# Designing a minibinder against dUTP diphosphatase

The target was a dUTP diphosphatase from Chrysiogenaceae, an enzyme that hydrolyzes dUTP and so helps keep uracil out of DNA.

Target sequence: MEHIRTLDIRIQLIEGGIIPRYTYEGDAGLDCYARLEQDLLLMPAQWASNVDDAQERTARWCQQRRIDRNHLHVDFIHPVPLGVAIELPDGYEAQIRPRSGLSLQGLICPNSPATIDSGYRGEVHFIAANLSAKPFLIKNADRICQMLILPVPRVNLVISEELSPSQRGTQKFGSSGIE

The target site combined nonpolar residues (A45, I77, P110, I127, A129, L131) with polar ones (Q46, S49, D75, N111). The 94-residue binder faced it with three strands, adjoining loops and a helix.

Starting binder: GRDPDDPNRLLVAVFVFPNISGPPLVVSVILARRDEDGEGPESVERLHEEVRSFEEAERAFERLLARFAPRATDEQLRQAEESFRVQLARVRAS

In silico complex, binder last:
């Protein structure tokens, strides 16, 4: 009898999307790919207090690299479409997380863990922002995040006047009796 | 010795953005600790709230920023407030 069950998930591939996949054996999550009509340049979050200065710094950054800023979507934060919509069974959620290598470069998801509920049928997005000190470029078809499919049990909360005893009891920091 | 809470290594980042599903807005406040070279975040603490209106977003921002205020400089707090104002205005306009 197999220890791991494969869960079938229906997906709808959106035009220009790339089917998510496990890249390495044993990966916990599916690699997901950006579906962008324009490449995305994320300005550092710390520049957001002065947008005019941020735009000037960005223009210089692009000029130094021979990048045509007019072909980029430039923003501080952007919901990056991932090119798929998924049908999760009841009792499951999906979580969108940055890839570890990109997280080290300052790419973040500000609402992480980003949960996709089982009833959601729209295109999956990765909310992307930049905590590094320099602009972060995301190109169409970049492998930018991962999606994990996780079981989430439904619970029925039963109100009780008493709870069973345990070794931990109700102990907290500073909550031991002082008498 | 070393002080991991050195204010000069801290960044308070603020994001306001539309939610994909659920309440329509998300307010996120993030305290990031940069490494000594300033290349990227060494550690990140993030808090967020999903809210239903721009008025609720303002109250959420105040609650979330207060969690980090004891560790932030006055200049970092001022910059966070300005960033919130700018980003909220951009969401309103879209």
């Amino acid at each position: 009898m197999e220890h791991i069950r494969t869960l079938d998930i229906r997906i709808q591939l959106i035009e220009g999307g790339i089917i998510p996949r496990y890249t390495y054996e044993g990966d916990a999550g599916l690699d997901c790919y950006a579906r962008l009509e324009q490449d995305l340049l994320l300005m550092p979050a710390q520049w957001a207090s002065n947008v005019d200065d941020a735009q000037e710094r960005t223009a210089r950054w692009c000029q130094q690299r021979r990048i045509d800023r007019n072909h980029l979507h430039v923003d501080f934060i952007h919901p990056v479409p991932l090119g798929v919509a998924i049908e999760l069974p009841d009792g499951y959620e999906a979580q969108i997380r940055p890839r570890s290598g990109l997280s080290l470069q300052g790419l973040i998801c500000p609402n992480s863990p980003a949960t996709i509920d089982s009833g959601y049928r729209g295109e999956v997005h990765f909310i992307a922002a930049n905590l590094s000190a320099k602009p972060f470029l995301i190109k169409n078809a970049d492998r930018i995040c991962q999606m994990l499919i996780l079981p989430v049990p439904r619970v029925n909360l039963v109100i009780s006047e008493e709870l069973s005893p345990s070794q931990r009891g109700t102990q907290k920091f500073g909550s031991s009796g002082i008498e | 010795g070393r002080d991991p809470d050195d204010p000069n290594r801290l960044l308070v980042a603020v994001f306001v953005f539309p939610n994909i599903s659920g309440p329509p807005l998300v307010v996120s406040v993030i305290l990031a600790r940069r490494d000594e070279d300033g290349e990227g975040p060494e550690s990140v603490e993030r808090l967020h709230e999903e809210v239903r209106s721009f008025e609720e977003a303002e109250r959420a921002f105040e609650r979330l920023l207060a969690r980090f205020a004891p560790r932030a400089t006055d200049e970092q707090l001022r910059q966070a407030e300005e960033s919130f104002r700018v980003q909220l205005a951009r969401v309103r306009a879209s």

All structures and effects described here came from computation, not experiment.

## Step 1: F15Y and R90E

Binder F15, on the first strand, touched target A45, I77, I108, P110, A129 and L131, while helical R90 formed a salt bridge with target D75. The double mutant was predicted to bind much worse and was dropped. Y15 kept only I77, P110 and A129, and E90 had no stable partner. A hydroxyl in a nonpolar patch and an acid near D75 were both plausible costs.

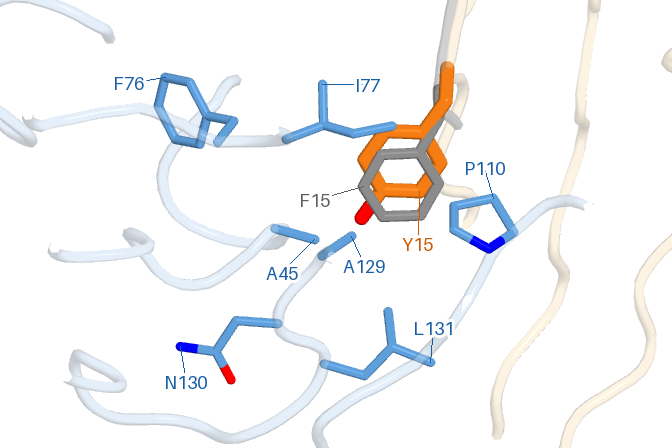
F15Y near target I77, P110 and A129, with the old side chain gray, the new one orange and target residues blue. Throughout, dashed lines are the polar contacts of just the one model drawn; some don't hold up in repeat predictions, and the text doesn't count them.

## Step 2: L11F and R46M

On the binder's strands, L11 lay against target Q46, and R46 hydrogen-bonded to the backbone of target C109. This pair scored above the start and became the running best. F11 additionally reached target L131, and M46 rested on target P110. Either mutation may have helped by covering more nonpolar surface.

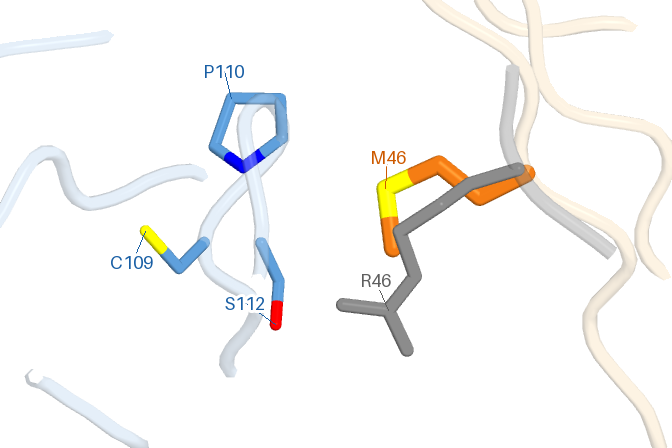
R46M beside target C109, P110 and S112.

## Step 3: E82H and V86I

In the binder's helix, E82 touched target S49, and V86 grazed target A48 and V51. Predicted binding hardly changed, so neither mutation was kept. H82 hydrogen-bonded to the S49 backbone and I86 met S49 and V51, but these contacts brought no net gain.

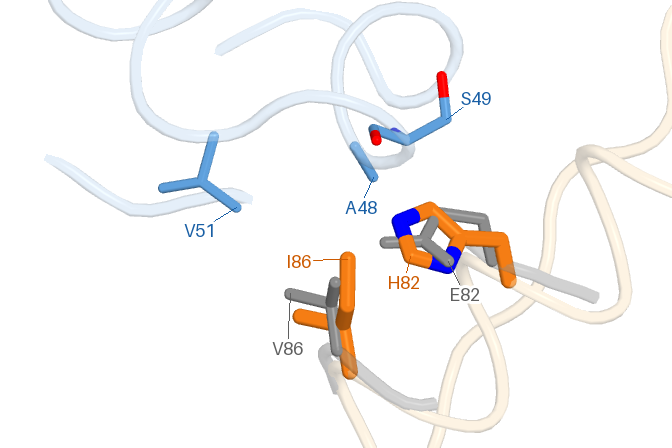
V86I and E82H near target A48, S49 and V51.

## Step 4: F15L, F17K and E39L

Binder F15 covered the nonpolar patch, strand neighbor F17 touched target I77, P110, N111 and I127, and loop residue E39 formed a salt bridge with target K134. The variant scored far below the running best and was discarded. It could not be placed reliably on the target, perhaps because both rings were lost and a charge faced nonpolar surface.

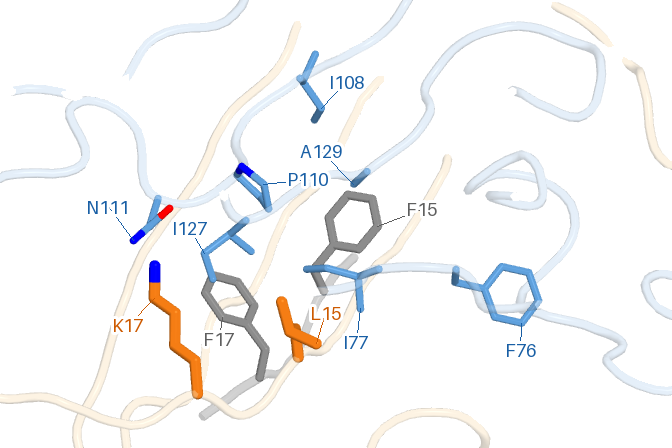
F15L and F17K, laid onto the earlier design's pose, near target I77, P110 and I127.

## Step 5: E39R and H48T

Binder E39 touched target Q105 besides pairing with K134, and H48, on the third strand, leaned on target N111. The mutations were computed to be about neutral and were not retained. R39 only brushed target S132 and A133, while T48 hydrogen-bonded to the target's P110 backbone. The salt bridge seemed dispensable, unless T48 compensated.

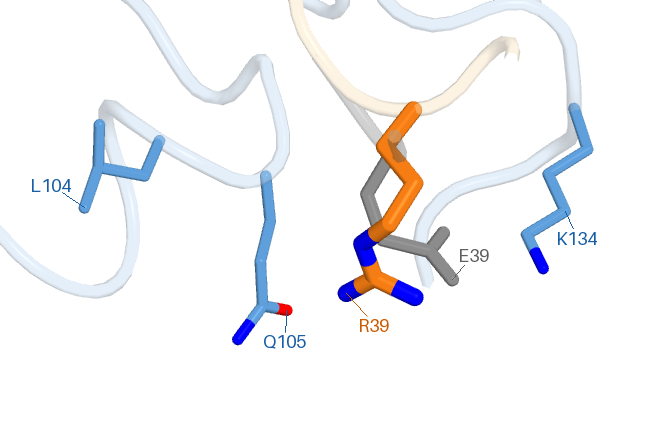
E39R near target L104, Q105 and K134.

## Step 6: I30F, E39D and M46I

Binder I30, on the second strand, grazed target I108 and L131; E39 paired with target K134; and M46 covered target P110. The combination was computed to be strongly unfavorable and was dropped. F30 met I108, P110 and L131, D39 kept the salt bridge, and I46 nearly lost P110. Crowding by F30 or the shorter reach of I46 might have been responsible.

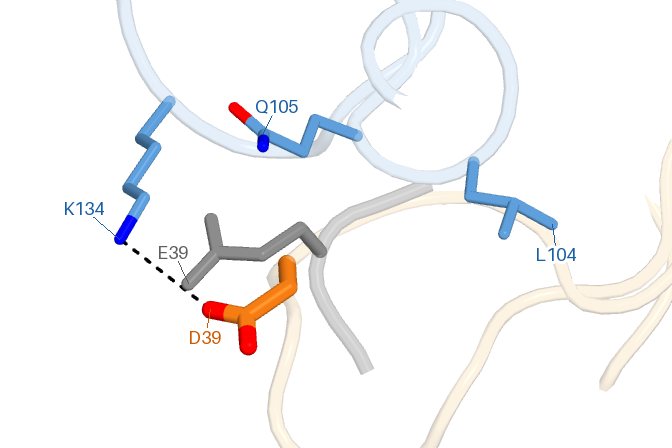
E39D near target Q105 and K134.

## Step 7: F15M, F17V and G40L

Binder F15 and F17 shared target I77 and P110, and loop residue G40 made a backbone hydrogen bond with target L104. The variant scored level with the running best, which stayed in place. M15 touched target I77, I108, P110 and A129; V17 touched I77, P79 and I127; and L40 met Q105. In this combination, nonpolar chains apparently could stand in for the rings.

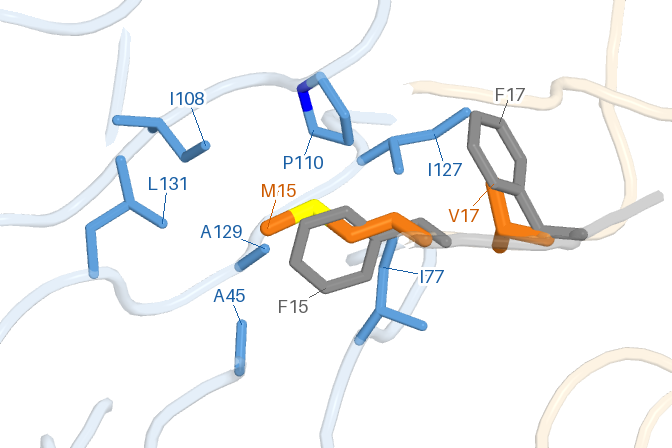
F15M and F17V against target I77, I108, P110 and I127.

## Step 8: S21P and P24K

Neither binder loop residue, S21 or P24, had a lasting target contact. With both mutated, the design was predicted to bind better and became the running best. P21 took over target Y120 from binder I20, which gained target P79, while K24 found no partner. Proline may have stiffened the loop against the tyrosine ring, although its effect was not isolated.

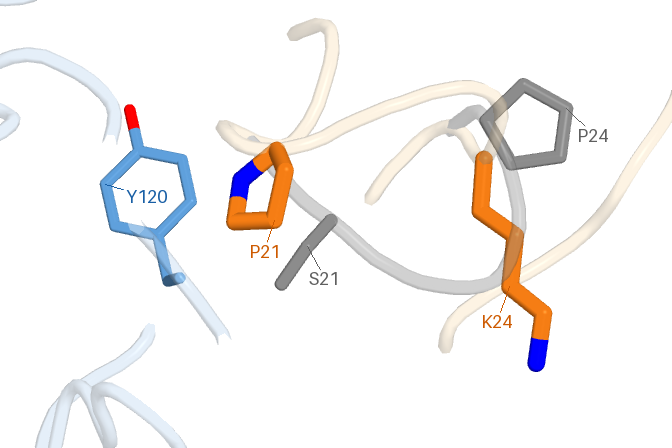
S21P and P24K with target Y120.

## Step 9: F11M, F15A and E82H

Binder F11 touched target Q46 and L131, F15 filled the nonpolar patch, and E82 met target S49. Predicted binding was far worse, and the variant was set aside. No trustworthy binding geometry emerged. Alanine probably left the patch uncovered, though the other mutations could have contributed.

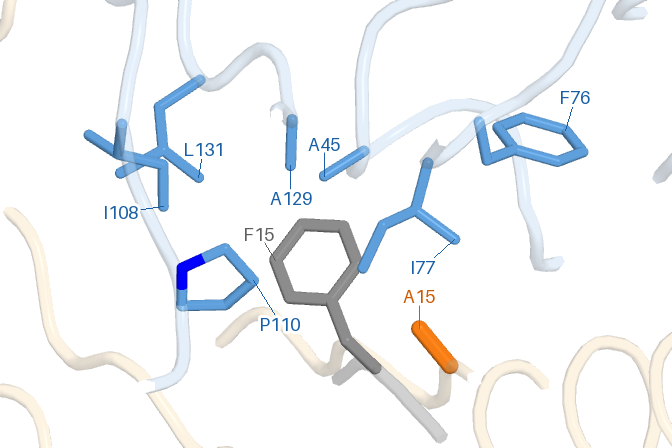
F15A, laid onto the earlier design's pose, near target I77, P110 and L131.

## Step 10: A13N and F17P

On the binder's first strand, A13 lightly touched target A45 and L131, and F17 spanned target I77, P110, N111 and I127. The pair scored far below the running best and was dropped. N13 met I77 and P110, P17 only skimmed N111, and binder F15 moved toward N111 and I127. Proline, lacking a backbone NH, may have distorted the strand.

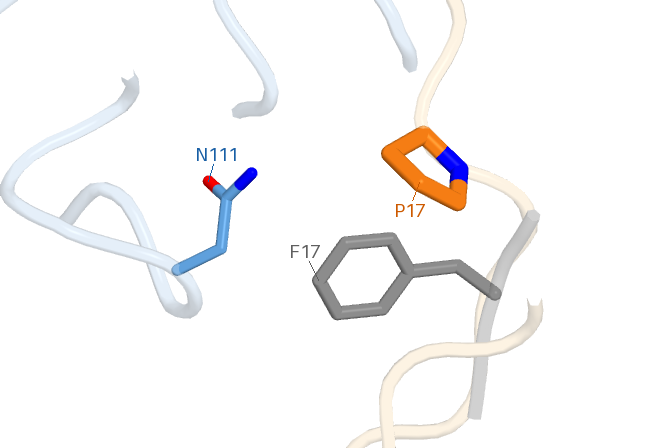
F17P near target N111, with the old binder laid onto the new pose.

## Step 11: P41A, M46F and Q79Y

Binder loop residue P41 touched target G106, M46 lay on target P110, and helical Q79 met target S49. These mutations were computed to be unfavorable and were not kept. A41 reached target L131, F46 retained P110, and Y79 hydrogen-bonded to the target backbone from A45 to A48. However, binder F15 and V44 lost L131, which possibly outweighed the new bonds.

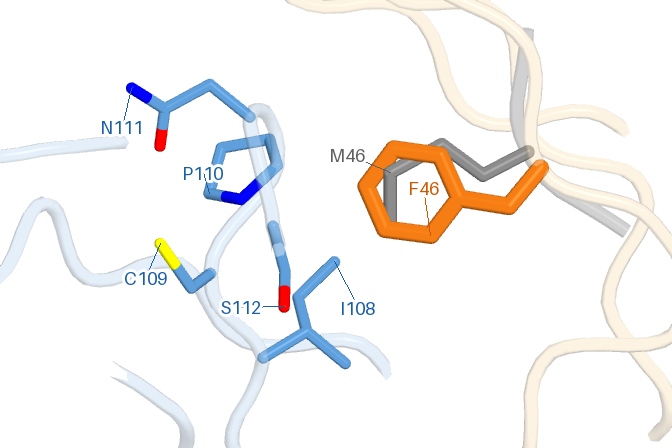
M46F beside target C109, P110 and N111.

## Step 12: A13L and F15L

Binder A13 sat at the edge of target A45 and L131, both also touched by F15. The double mutant was predicted to bind much worse and was discarded. L13 met target A45, Q46 and L131, while L15 kept just I77, P110 and A129. Branched leucine may have fitted less well than a flat ring or flexible methionine, or L13 may have crowded its neighbors.

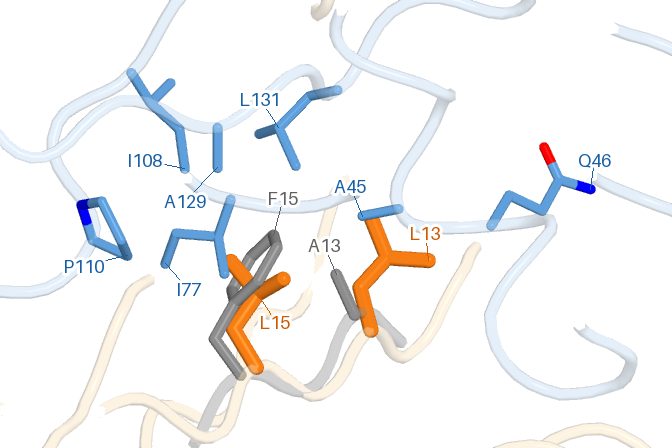
F15L and A13L near target A45, I77, P110 and L131.

## Step 13: E39W and H48Y

Binder E39 now made a backbone hydrogen bond with target A133, and H48 touched target N111 and bonded to the S112 backbone. The variant scored far below the running best and was dropped. The binder shifted: W39 met target L131, Y48 lost the S112 bond, and F15 left target A45, A129 and L131. The larger rings may have displaced the central packing.

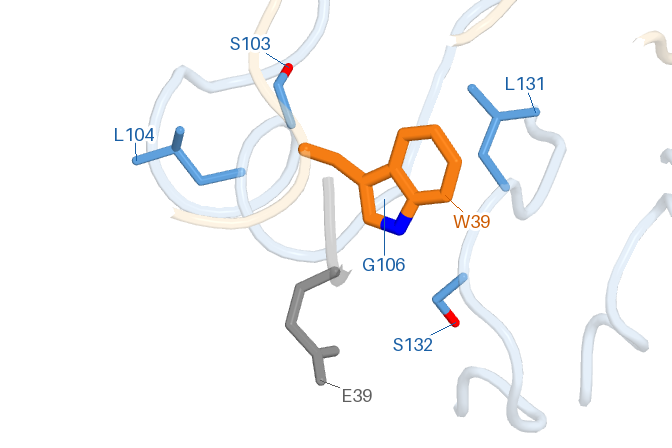
E39W near target L131 and S132, with the old binder laid onto the new pose.

## Step 14: V26K, R34N and E39F

On the binder's second strand, V26 grazed target N111, and R34 hydrogen-bonded to target Q46 and the L131 backbone; E39 bonded to target A133. Predicted binding was worse, so the running best stood. K26 leaned on N111, but N34 and F39 merely brushed target Q46 and L104, respectively. Asparagine was probably too short to replace arginine's bonds.

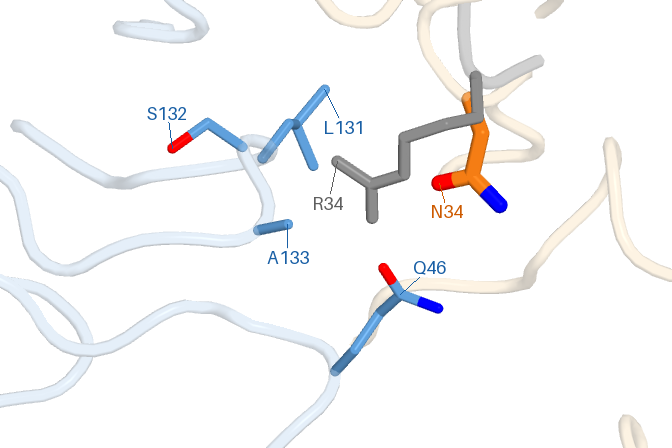
R34N near target Q46, L131 and A133.

## Step 15: P18N and V26T

Binder strand residues P18 and V26 made marginal contact with target I127 and N111, respectively. The pair scored about even with the running best and was not adopted. N18 had no stable partner and T26 remained marginal, suggesting that both positions were peripheral.

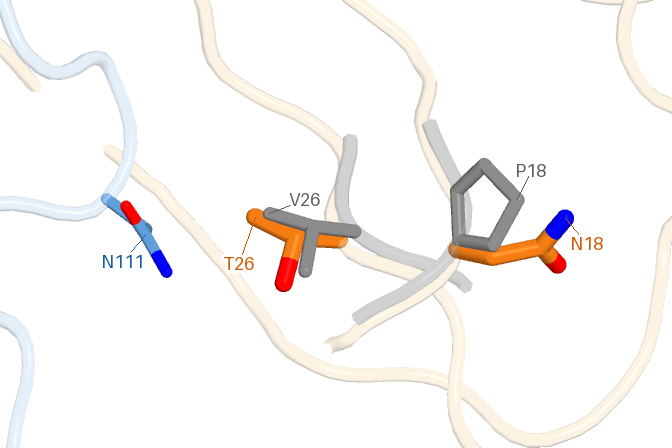
V26T and P18N with target N111.

## Step 16: N19S, E39Q and Q87L

Binder loop residue N19 hydrogen-bonded to target N111, E39 bonded to target A133, and helical Q87 skimmed target A48 and I77. Computed to be favorable, this set became the running best. S19 lost its bond, Q39 preserved the backbone link, and L87 settled against target F76. That new nonpolar contact was a plausible, though unisolated, source of the gain.

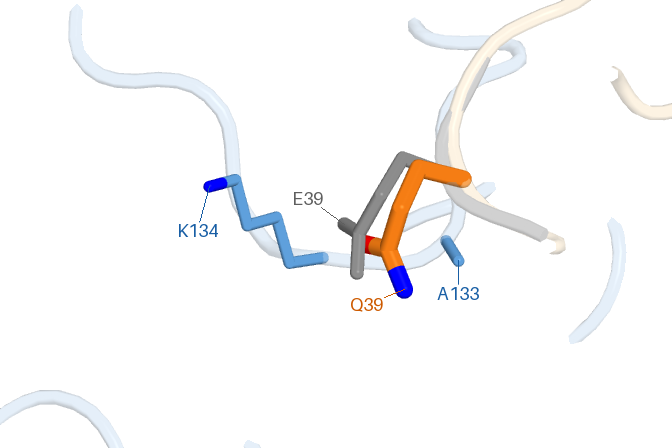
E39Q beside target A133 and K134.

## Step 17: F17D and H48K

Binder F17 covered target I77, P110, N111 and I127, and H48 engaged target N111 and S112. The pair was predicted to bind worse and was dropped. Both new residues hydrogen-bonded to N111, and K48 also bonded to the target backbone from N111 to P113. Yet D17 lost I77 and P110, and binder F15 left target A45, A129 and L131. Polar bonds apparently could not repay the lost packing.

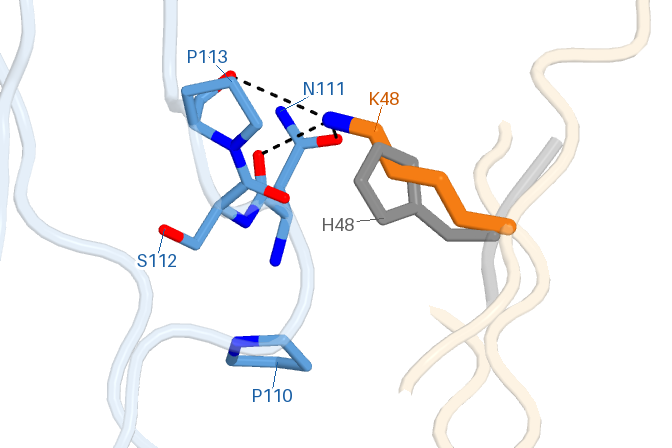
H48K beside target N111, S112 and P113.

## The resulting design

The overall best came from step 16 and carried L11F, N19S, S21P, P24K, E39Q, R46M and Q87L. It was predicted to bind far better than the start, with a confidently modelled interface.

Final binder: GRDPDDPNRLFVAVFVFPSIPGPKLVVSVILARRDEDGQGPESVEMLHEEVRSFEEAERAFERLLARFAPRATDEQLRQAEESFRVLLARVRAS

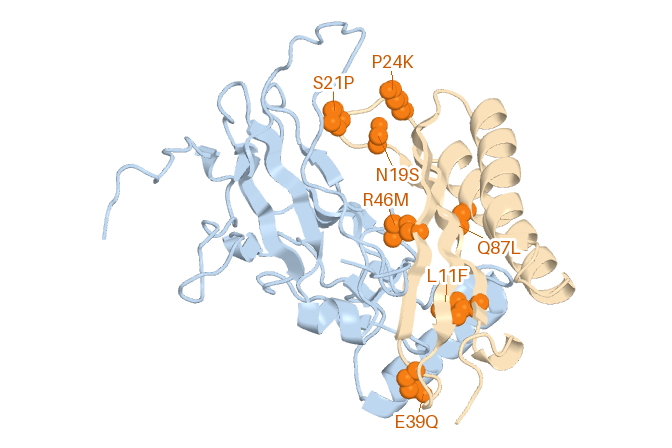
The final complex, with the target pale blue, the binder pale orange and side chains that differ from the start as orange spheres.

## What this target wants from a binder

The predictions favored nonpolar side chains at binder positions 15 and 17, covering target A45, I77, P110, I127, A129 and L131. Phenylalanine suited both, and methionine with valine was tolerated alongside G40L. Around this center, the favored combinations placed binder F11 on target L131, M46 on P110, P21 on Y120 and L87 on F76. Binder R34 and R90 supplied polar links to target Q46 and D75, and variants replacing either scored lower.

The predictions argued against tyrosine, leucine or alanine at binder position 15, charge or proline at 17, and large rings at 39, although each was tried only with other mutations. Extra hydrogen bonds were not favored when they came at the expense of the nonpolar center.